Minibinder design against a putative tRNA methyltransferase

The target was a putative tRNA (cytidine(34)-2'-O)-methyltransferase, possibly one domain of it.

Target sequence: MTVEGQTLNAQAGQPDLAVETMYEYGYRKSNYGPDELVTDAHGNPISVVDAMMKAEDASKQETVTPHLCFYSPRIPGNTGSAIRLCAVTGTILHLVEPLGFNLQDTKLRRAGLDYHDMAHVVLHPNFESLVKAMPNSRIIAFTANATKLYTDVQYRPTDILMFGPEPGNIPDPMDIMGGPDVAEQVRLPMRPSLRSLNLTNCASIAVYEAWRQLGFKGGDRD

Starting binder sequence: METREERRFRADARAFERRINSLLRQVERRRRRGEISEERYEFNSAFLRWARSRLREVERRGDERGLGRLRRLVFMFAFFHLP

This is the structural model for those sequences.
């Protein structure tokens, strides 16, 4: 796997695993090219499934950053940028439905994400499902009204750094962001202003502070 | 007697099957409208039928990890390959 934007493409040099899988299963040719679905003799989409499973398996390897969560995000570009952030930091991104966009949204697709990037994403149908899926994790909610600074938390790799939706959404997320399942509420300090910081910029700052505390383990000069 | 957790798992699996069926209907609708090629239709419908078949096996086994993995695979596929 590479971060250079290389696709699973036998024509890019050394045979990659997805291409070998296609040849192993005796696929039928399609008009979609080497990165597209092919089927085996039984009509099964083997090579695409194998490629997606390998990307998912790779994303589950040891993470050295806490998890990130966007509760009901509404703007596809913010989520697209966060998926990239999470892929390059080894961070799992939890998205809690409802989303204000479909995953097929062209603004999300324009982010240039690949299977590796998307494999870092876990979609939850509601907040309760996230809590049940992560019983050993503290949820640390980033809210403007918190008294504790985000730097005053001693982060753990199992923590979930949770951000609410972009402004203008109903219902008010504070029932969740300040609710009983949240272990800590913290804030990013800002100058008094009518302006707010972009959701993904906030998330990036939070992820890198937590990763700094954890010694940037797994980073490229560790 | 079915436990509360078993009832929730079964409900989650049924909801996910309804989502797969909805995606199949969407792909068929786009085919009828000429918005996708026959090759893309065959590709998308084959994956979604595979996913539905896998889901039924996962539900029969009570495999919660398998359900979670299948949900992620379908969402990845939707992102890259659905029209």
């Amino acid at each position: 796997m590479t971060v250079e934007g290389q696709t699973l493409n036998a024509q890019a040099g050394q045979p990659d695993l997805a291409v070998e899988t296609m040849y192993e299963y005796g696929y039928r040719k399609s008009n979609y090219g080497p990165d597209e679905l092919v089927t085996d003799a039984h009509g099964n989409p083997i090579s695409v499934v194998d490629a997606m499973m390998k990307a998912e398996d790779a994303s589950k390897q040891e993470t050295v950053t806490p998890h990130l969560c966007f509760y009901s995000p509404r703007i596809p570009g913010n989520t697209g940028s966060a998926i990239r952030l999470c892929a390059v930091t080894g961070t799992i991104l939890h998205l809690v439905e409802p989303l204000g966009f479909n995953l097929q949204d062209t603004k999300l697709r324009r982010a240039g994400l690949d299977y590796h990037d998307m494999a870092h994403v876990v979609l939850h149908p509601n907040f309760e499902s996230l809590v049940k899926a992560m019983p050993n994790s503290r949820i640390i909610a980033f809210t403007a009204n918190a008294t504790k600074l985000y730097t005053d938390v001693q982060y753990r790799p199992t923590d979930i750094l949770m951000f609410g939706p972009e402004p203008g959404n109903i219902p008010d997320p504070m029932d969740i962001m300040g609710g009983p399942d949240v272990a800590e509420q913290v804030r990013l300090p800002m100058r008094p202003s009518l302006r707010s910081l972009n959701l993904t910029n906030c998330a990036s700052i939070a992820v890198y502070e937590a990763w700094r505390q954890l010694g940037f383990k797994g980073g490229d000069r560790d | 007697m079915e436990t509360r957790e078993e009832r929730r798992f079964r409900a989650d699996a049924r909801a996910f099957e309804r989502r797969i069926n909805s995606l199949l209907r969407q792909v068929e609708r786009r085919r009828r409208r000429g918005e996708i090629s026959e090759e893309r239709y065959e590709f998308n419908s084959a994956f979604l039928r595979w996913a539905r078949s896998r889901l039924r096996e996962v539900e029969r086994r009570g495999d919660e990890r398998g359900l979670g993995r299948l949900r992620r695979l379908v969402f990845m596929f939707a992102f890259f390959h659905l029209p």

All structures and outcomes here were predicted by computer, and none was measured.

Round 1 made the binder mutations Ser37Met, Arg40Leu and Phe79Trp. Ser37 had no stable contact, Arg40 met target Tyr32, and Phe79, in helix 3, sat among target Leu108, Arg109, Leu113 and Met118. Predicted binding was far weaker, with no reliable placement of the binder, so the starting design remained the current lead. Tryptophan may have been too large for the site, though its effect was not isolated.

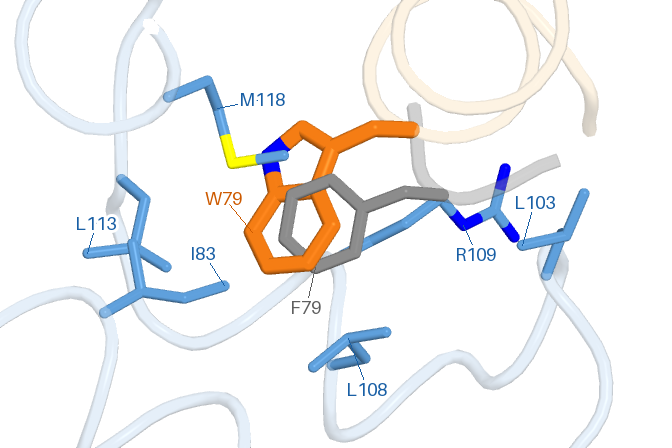
Phe79Trp near target Leu108, Arg109, Leu113 and Met118, with the old side chain in gray, the new one in orange and target residues in blue. Throughout, dashed lines are the polar contacts of just the one model drawn; a bond that most other predictions lack is treated as absent in the text.

Round 2 paired Ala46Met with Phe80Val. Ala46, in helix 2, grazed target Gly43 and Pro45, while Phe80, in helix 3, lay against target Leu113, Asp114, Tyr115 and Met118. The modelled interaction got much weaker, and the binder's position became uncertain. A short, branched valine probably could not cover the same surface as the ring.

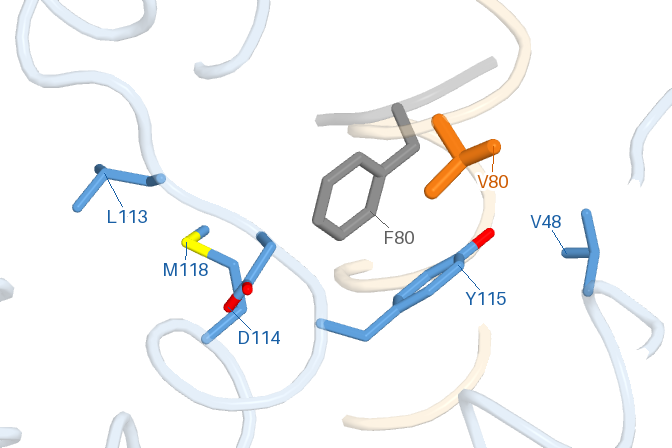
Phe80Val with target Leu113, Asp114, Tyr115 and Met118.

Round 3 tried Leu23Trp, at a helix 1 position that brushed target Gln104, and Phe79Leu, in the site around target Leu108. Predicted binding was essentially unchanged, and neither mutation was kept. The binder shifted, with Trp23 still only skimming Gln104. Leu79 retained target Leu108, Met118 and a backbone hydrogen bond to Arg109, suggesting that a hydrophobic side chain of suitable shape could replace the ring.

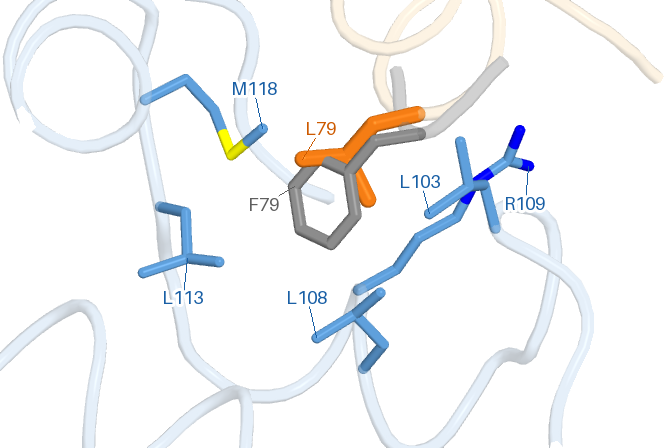
Phe79Leu with target Leu108, Arg109 and Met118.

Round 4 combined Trp50Asn, Phe75Tyr and Phe79Lys. Trp50, in helix 2, had covered target Pro45 and Val49; in helix 3, Phe75 had met target Leu103 and Leu123, and Phe79 the Leu108 site. Predicted binding fell sharply, leaving no dependable complex. Burying a charged lysine among leucines was a plausible cause.

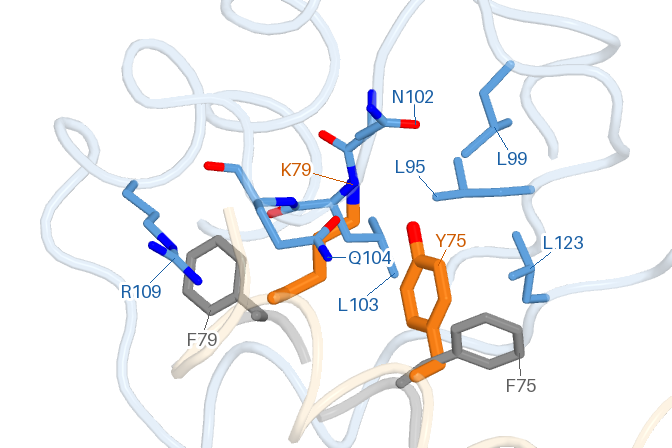
Phe79Lys and Phe75Tyr, laid onto the earlier design's pose, near target Leu103, Arg109 and Leu123.

Round 5 introduced Glu5Asn, Ala78Met and Phe80Leu. Glu5 had lightly touched target Lys132, Ala78 had a backbone hydrogen bond with target Arg109, and Phe80 occupied the patch around target Tyr115. The modelled interaction was far weaker, and the binder could not be placed with confidence. Loss of the Phe80 ring was again a suspect, as was the added bulk at 78.

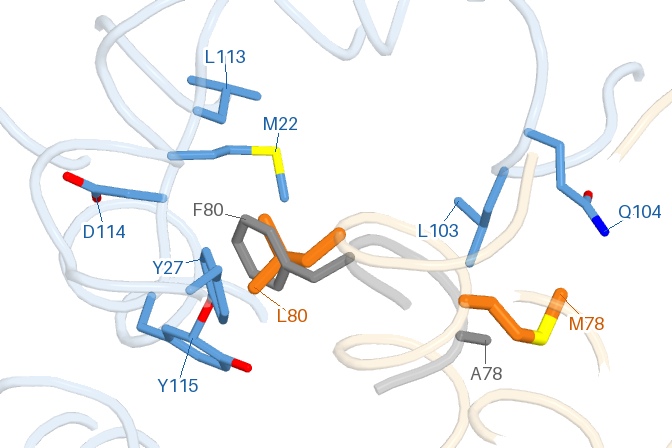
Phe80Leu and Ala78Met with target Leu103, Gln104, Leu113 and Tyr115.

Round 6 changed helix 3 with Leu73Asp and Phe79Val. Leu73 had rested on target Met52 and Met53, and Phe79 in the Leu108 site. Predicted binding was weaker, with no trustworthy geometry. Aspartate likely suited the methionines poorly, and valine may have lacked the reach of leucine at 79.

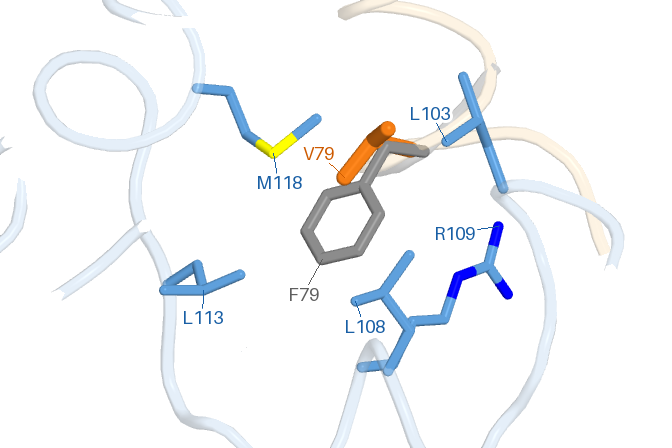
Phe79Val, laid onto the earlier design's pose, near target Leu108, Leu113 and Met118.

Round 7 brought together Ala78Met, Phe80Met and Leu82Phe. Ala78 and the loop residue Leu82 both had backbone hydrogen bonds with target Arg109, Leu82 also touched target Gln104, and Phe80 covered the Tyr115 patch. The modelled interaction weakened greatly, and no clear binding mode emerged. Flexible methionine may have been a poor substitute for a flat ring, although any of the three mutations could have contributed.

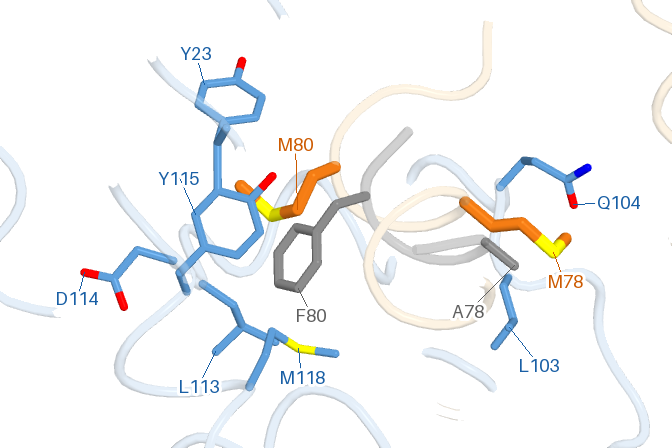
Phe80Met and Ala78Met with target Leu103, Gln104, Tyr115 and Met118.

Round 8 tested Arg19Ile with Phe80Val, replacing a helix 1 residue salt-bridged to target Glu97 and the ring beside target Tyr115. Predicted binding was much weaker, and the placement was unreliable. Every variant lacking Phe80 had fared this way despite different accompanying mutations, which pointed to that ring as an anchor.

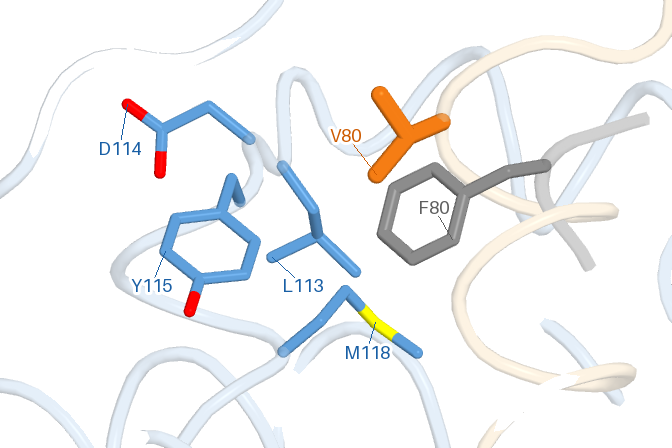
Phe80Val beside target Leu113, Asp114, Tyr115 and Met118.

Round 9, still on the starting design, made Arg40Lys, Trp50Glu and Ala78Gln. Arg40 had contacted target Tyr32 while lying near the like charge of target Arg109, Trp50 had covered target Pro45 and Val49, and Ala78 had only its backbone bond to Arg109. Predicted binding was stronger, and the variant became the current lead. The binder shifted, leaving Lys40 and Glu50 without stable contacts. Gln78 kept the backbone bond, lay against target Leu103 and Gln104, and hydrogen-bonded to Gln104. These contacts and relief of the charge repulsion may both have helped.

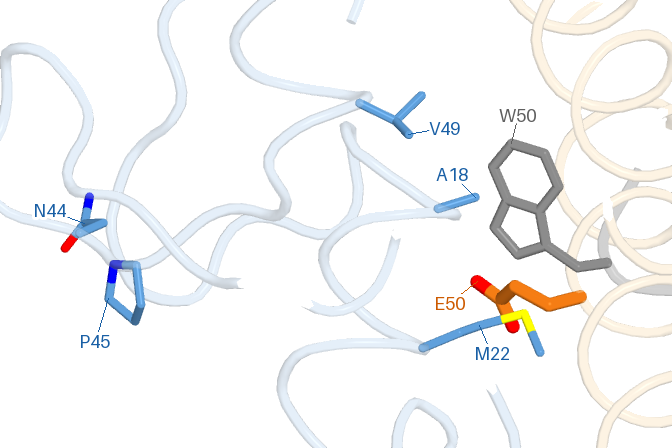
Trp50Glu with target Pro45 and Val49.

Round 10 applied Asp12Ile, Met76Trp and Gln78Tyr. In the current lead, Asp12 in helix 1 touched target Pro125 and hydrogen-bonded to Asn126, Met76 in helix 3 met target Tyr115 and Met118, and Gln78 bonded to target Gln104. The modelled interaction got far weaker, with no credible arrangement of the complex. Two bulky rings may have crowded helix 3, and the hydrogen bonds of the old side chains were probably missed.

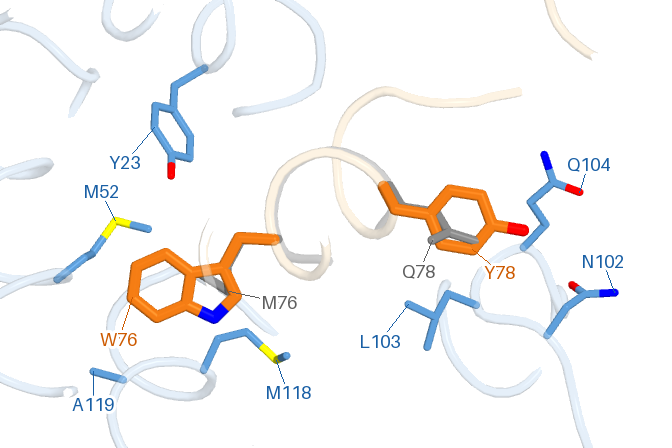
Met76Trp and Gln78Tyr with target Tyr23, Leu103, Gln104 and Met118.

Round 11 made Phe47Ile, Glu64Ile and Arg72Met. Phe47 had no lasting contact; in helix 3, Glu64 formed a salt bridge with target Lys132, and Arg72 touched target Met53 and hydrogen-bonded to the Ala119 backbone. Predicted binding came out weaker. The binder moved, with Ile47 grazing target Val49, Ile64 on Lys132 and Met72 on Val121, while binder Gln78 lost its hydrogen bonds. Nonpolar contacts apparently did not make up for the polar ones.

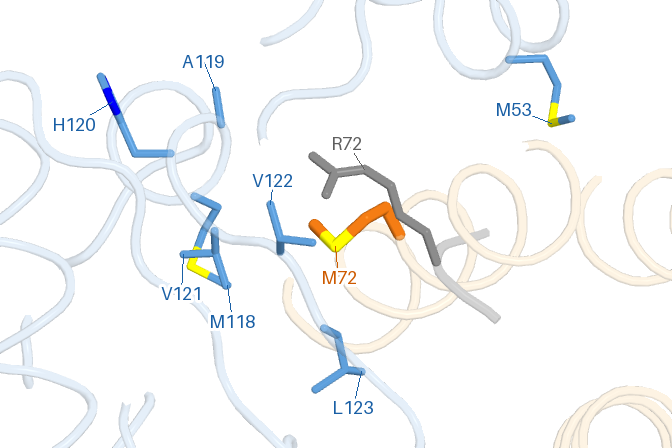
Arg72Met with target Met53, Ala119 and Val121.

Round 12 paired Asp12Asn, facing target Pro125 and Asn126, with Arg61Ala, at a helix 2 position without a regular partner. The modelled interaction got stronger, and both mutations were carried forward. Asn12 kept the old contacts and added a hydrogen bond to target Ser129, while Ala61 made no stable contact. An amide can both donate and accept hydrogen bonds, which may have suited this polar spot, though packing gained elsewhere could also have mattered.

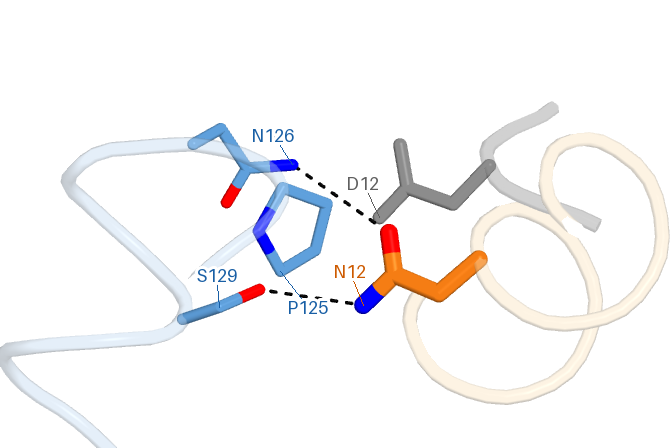
Asp12Asn with target Pro125, Asn126 and Ser129.

Round 13 tried Lys40Ile, Phe43Tyr and Met76Leu. Lys40 had no consistent partner, Phe43 in helix 2 lay on target Tyr32 and Gly33, and Met76 on target Tyr115 and Met118. Predicted binding weakened. Ile40 remained unengaged, and Tyr43 reached target Tyr25 and Lys29, hydrogen-bonding to the Tyr25 backbone. Leu76 only brushed Met118, suggesting that methionine's longer reach was useful.

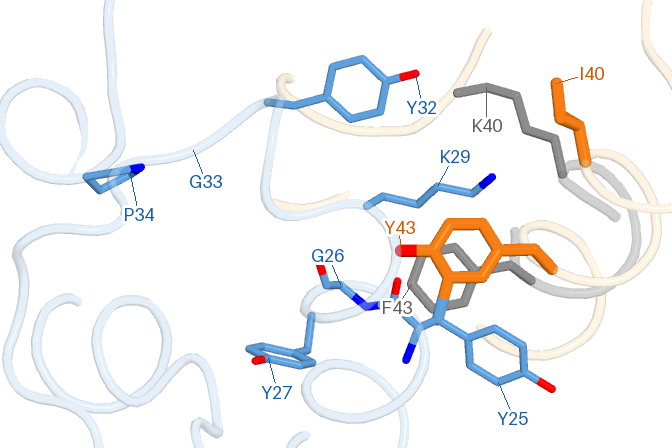
Phe43Tyr and Lys40Ile with target Tyr25, Lys29, Tyr32 and Gly33.

Round 14 combined Glu5Ser, Gly66Ala and Gln78Ala. Glu5 had a salt bridge with target Lys132, Gly66 skimmed target Met53, and Gln78 engaged target Leu103, Gln104 and Arg109. The modelled interaction became much weaker. Ser5 hydrogen-bonded to Lys132, Ala66 still skimmed Met53, and Ala78 kept Leu103 and Arg109 but lost Gln104. This supported a role for the glutamine side chain, although the lost salt bridge may have shared the blame.

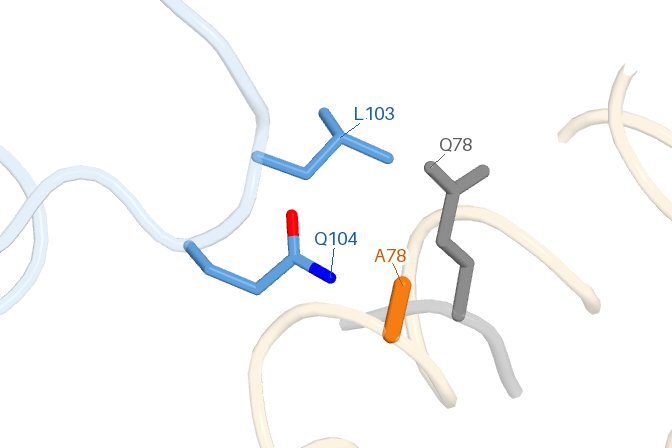
Gln78Ala with target Leu103 and Gln104.

Round 15 introduced Phe43Ser and Phe75Tyr. Phe43 had rested on target Tyr32 and Gly33, and Phe75 among target Leu103, Met118, Val121 and Leu123. Predicted binding was stronger, making this variant the current lead. Ser43 hardly reached Tyr32, while Tyr75 stayed against both leucines and hydrogen-bonded to target Glu97. The hydroxyl probably helped by finding a polar partner at the edge of a hydrophobic site, which suggested that the loss in round 4 came from the other mutations.

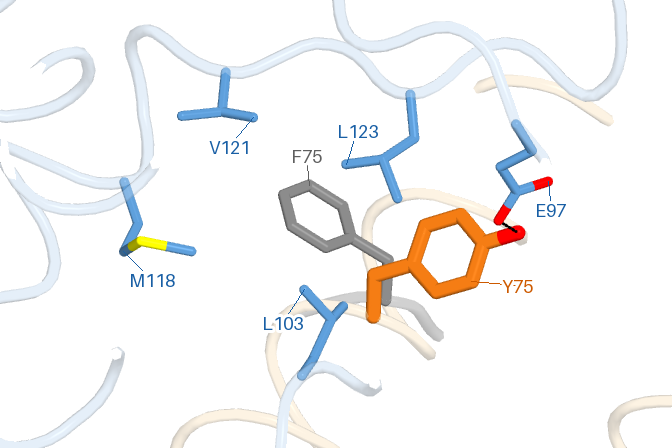
Phe75Tyr with target Glu97, Leu103 and Leu123.

Round 16 made Arg72Thr and Tyr75Phe, replacing residues hydrogen-bonded to the target's Ala119 backbone and Glu97, respectively. The modelled interaction got weaker. Thr72 made only glancing contact with target Val121 and Val122, and Phe75 returned to its earlier hydrophobic neighbors. Losing the hydrogen bonds was the likely cause, though their contributions could not be separated.

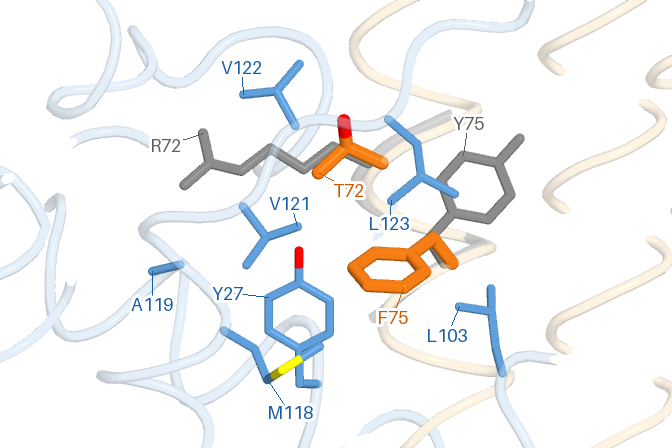
Tyr75Phe and Arg72Thr with target Leu103, Ala119, Val121 and Leu123.

Round 17 tested Glu39Pro and Leu73Lys. Glu39, in helix 2, had no persistent contact, whereas Leu73 sat against target Val49 and Met52 and had a backbone hydrogen bond with target Tyr27. Predicted binding was weaker, and the current lead stood. Lys73 only grazed target Met52 and Met53, and binder Arg69 and Leu70 lost contacts with Met53. As with aspartate earlier, a charge seemed ill-suited to this nonpolar surface; proline may also have disturbed helix 2.

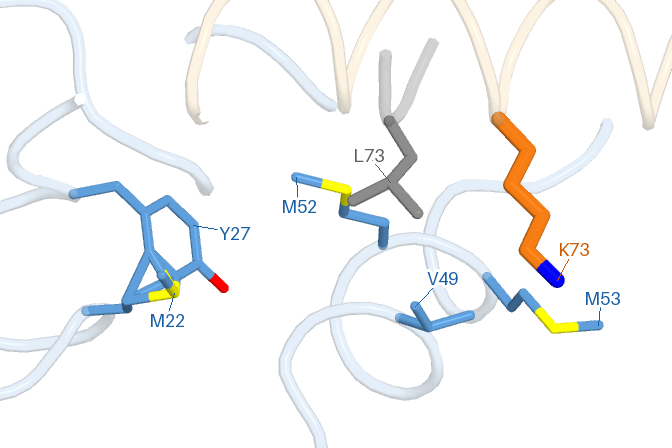
Leu73Lys with target Tyr27, Val49, Met52 and Met53.

The best design overall came from round 15, with far stronger predicted binding than the start and a confidently modelled interface. It carried Asp12Asn, Arg40Lys, Phe43Ser, Trp50Glu, Arg61Ala, Phe75Tyr and Ala78Gln.

Final binder sequence: METREERRFRANARAFERRINSLLRQVERRRRRGEISEEKYESNSAFLREARSRLREVERAGDERGLGRLRRLVYMFQFFHLP

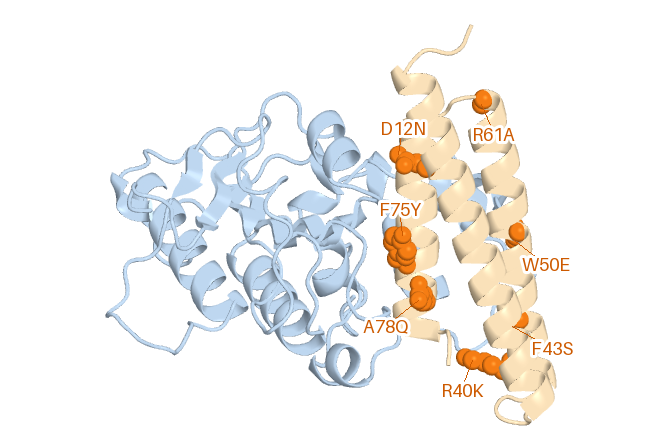
The final complex, with the target in pale blue, the binder in pale orange and side chains that differ from the start as orange spheres.

The predictions favored a hydrophobic core on binder helix 3, although mutations always came in groups and individual roles were inferred. That core had Phe80 on target Tyr115 and Met118, a long methionine at 76, leucine at 73 against target Val49 and Met52, and phenylalanine at 79 by target Leu108, where leucine was also tolerated. Around it, the predictions favored polar side chains with specific target partners: Gln78 with Gln104, Tyr75 with Glu97, Arg72 with the Ala119 backbone, Asn12 with Asn126 and Ser129, and Glu5 and Glu64 with Lys132. The helix 2 rings at 43 and 50 appeared dispensable. The predictions disfavored replacing Phe80, putting a charge at 73 or 79, adding larger rings at 76, 78 or 79, and trading the surrounding hydrogen bonds and salt bridges for nonpolar contacts.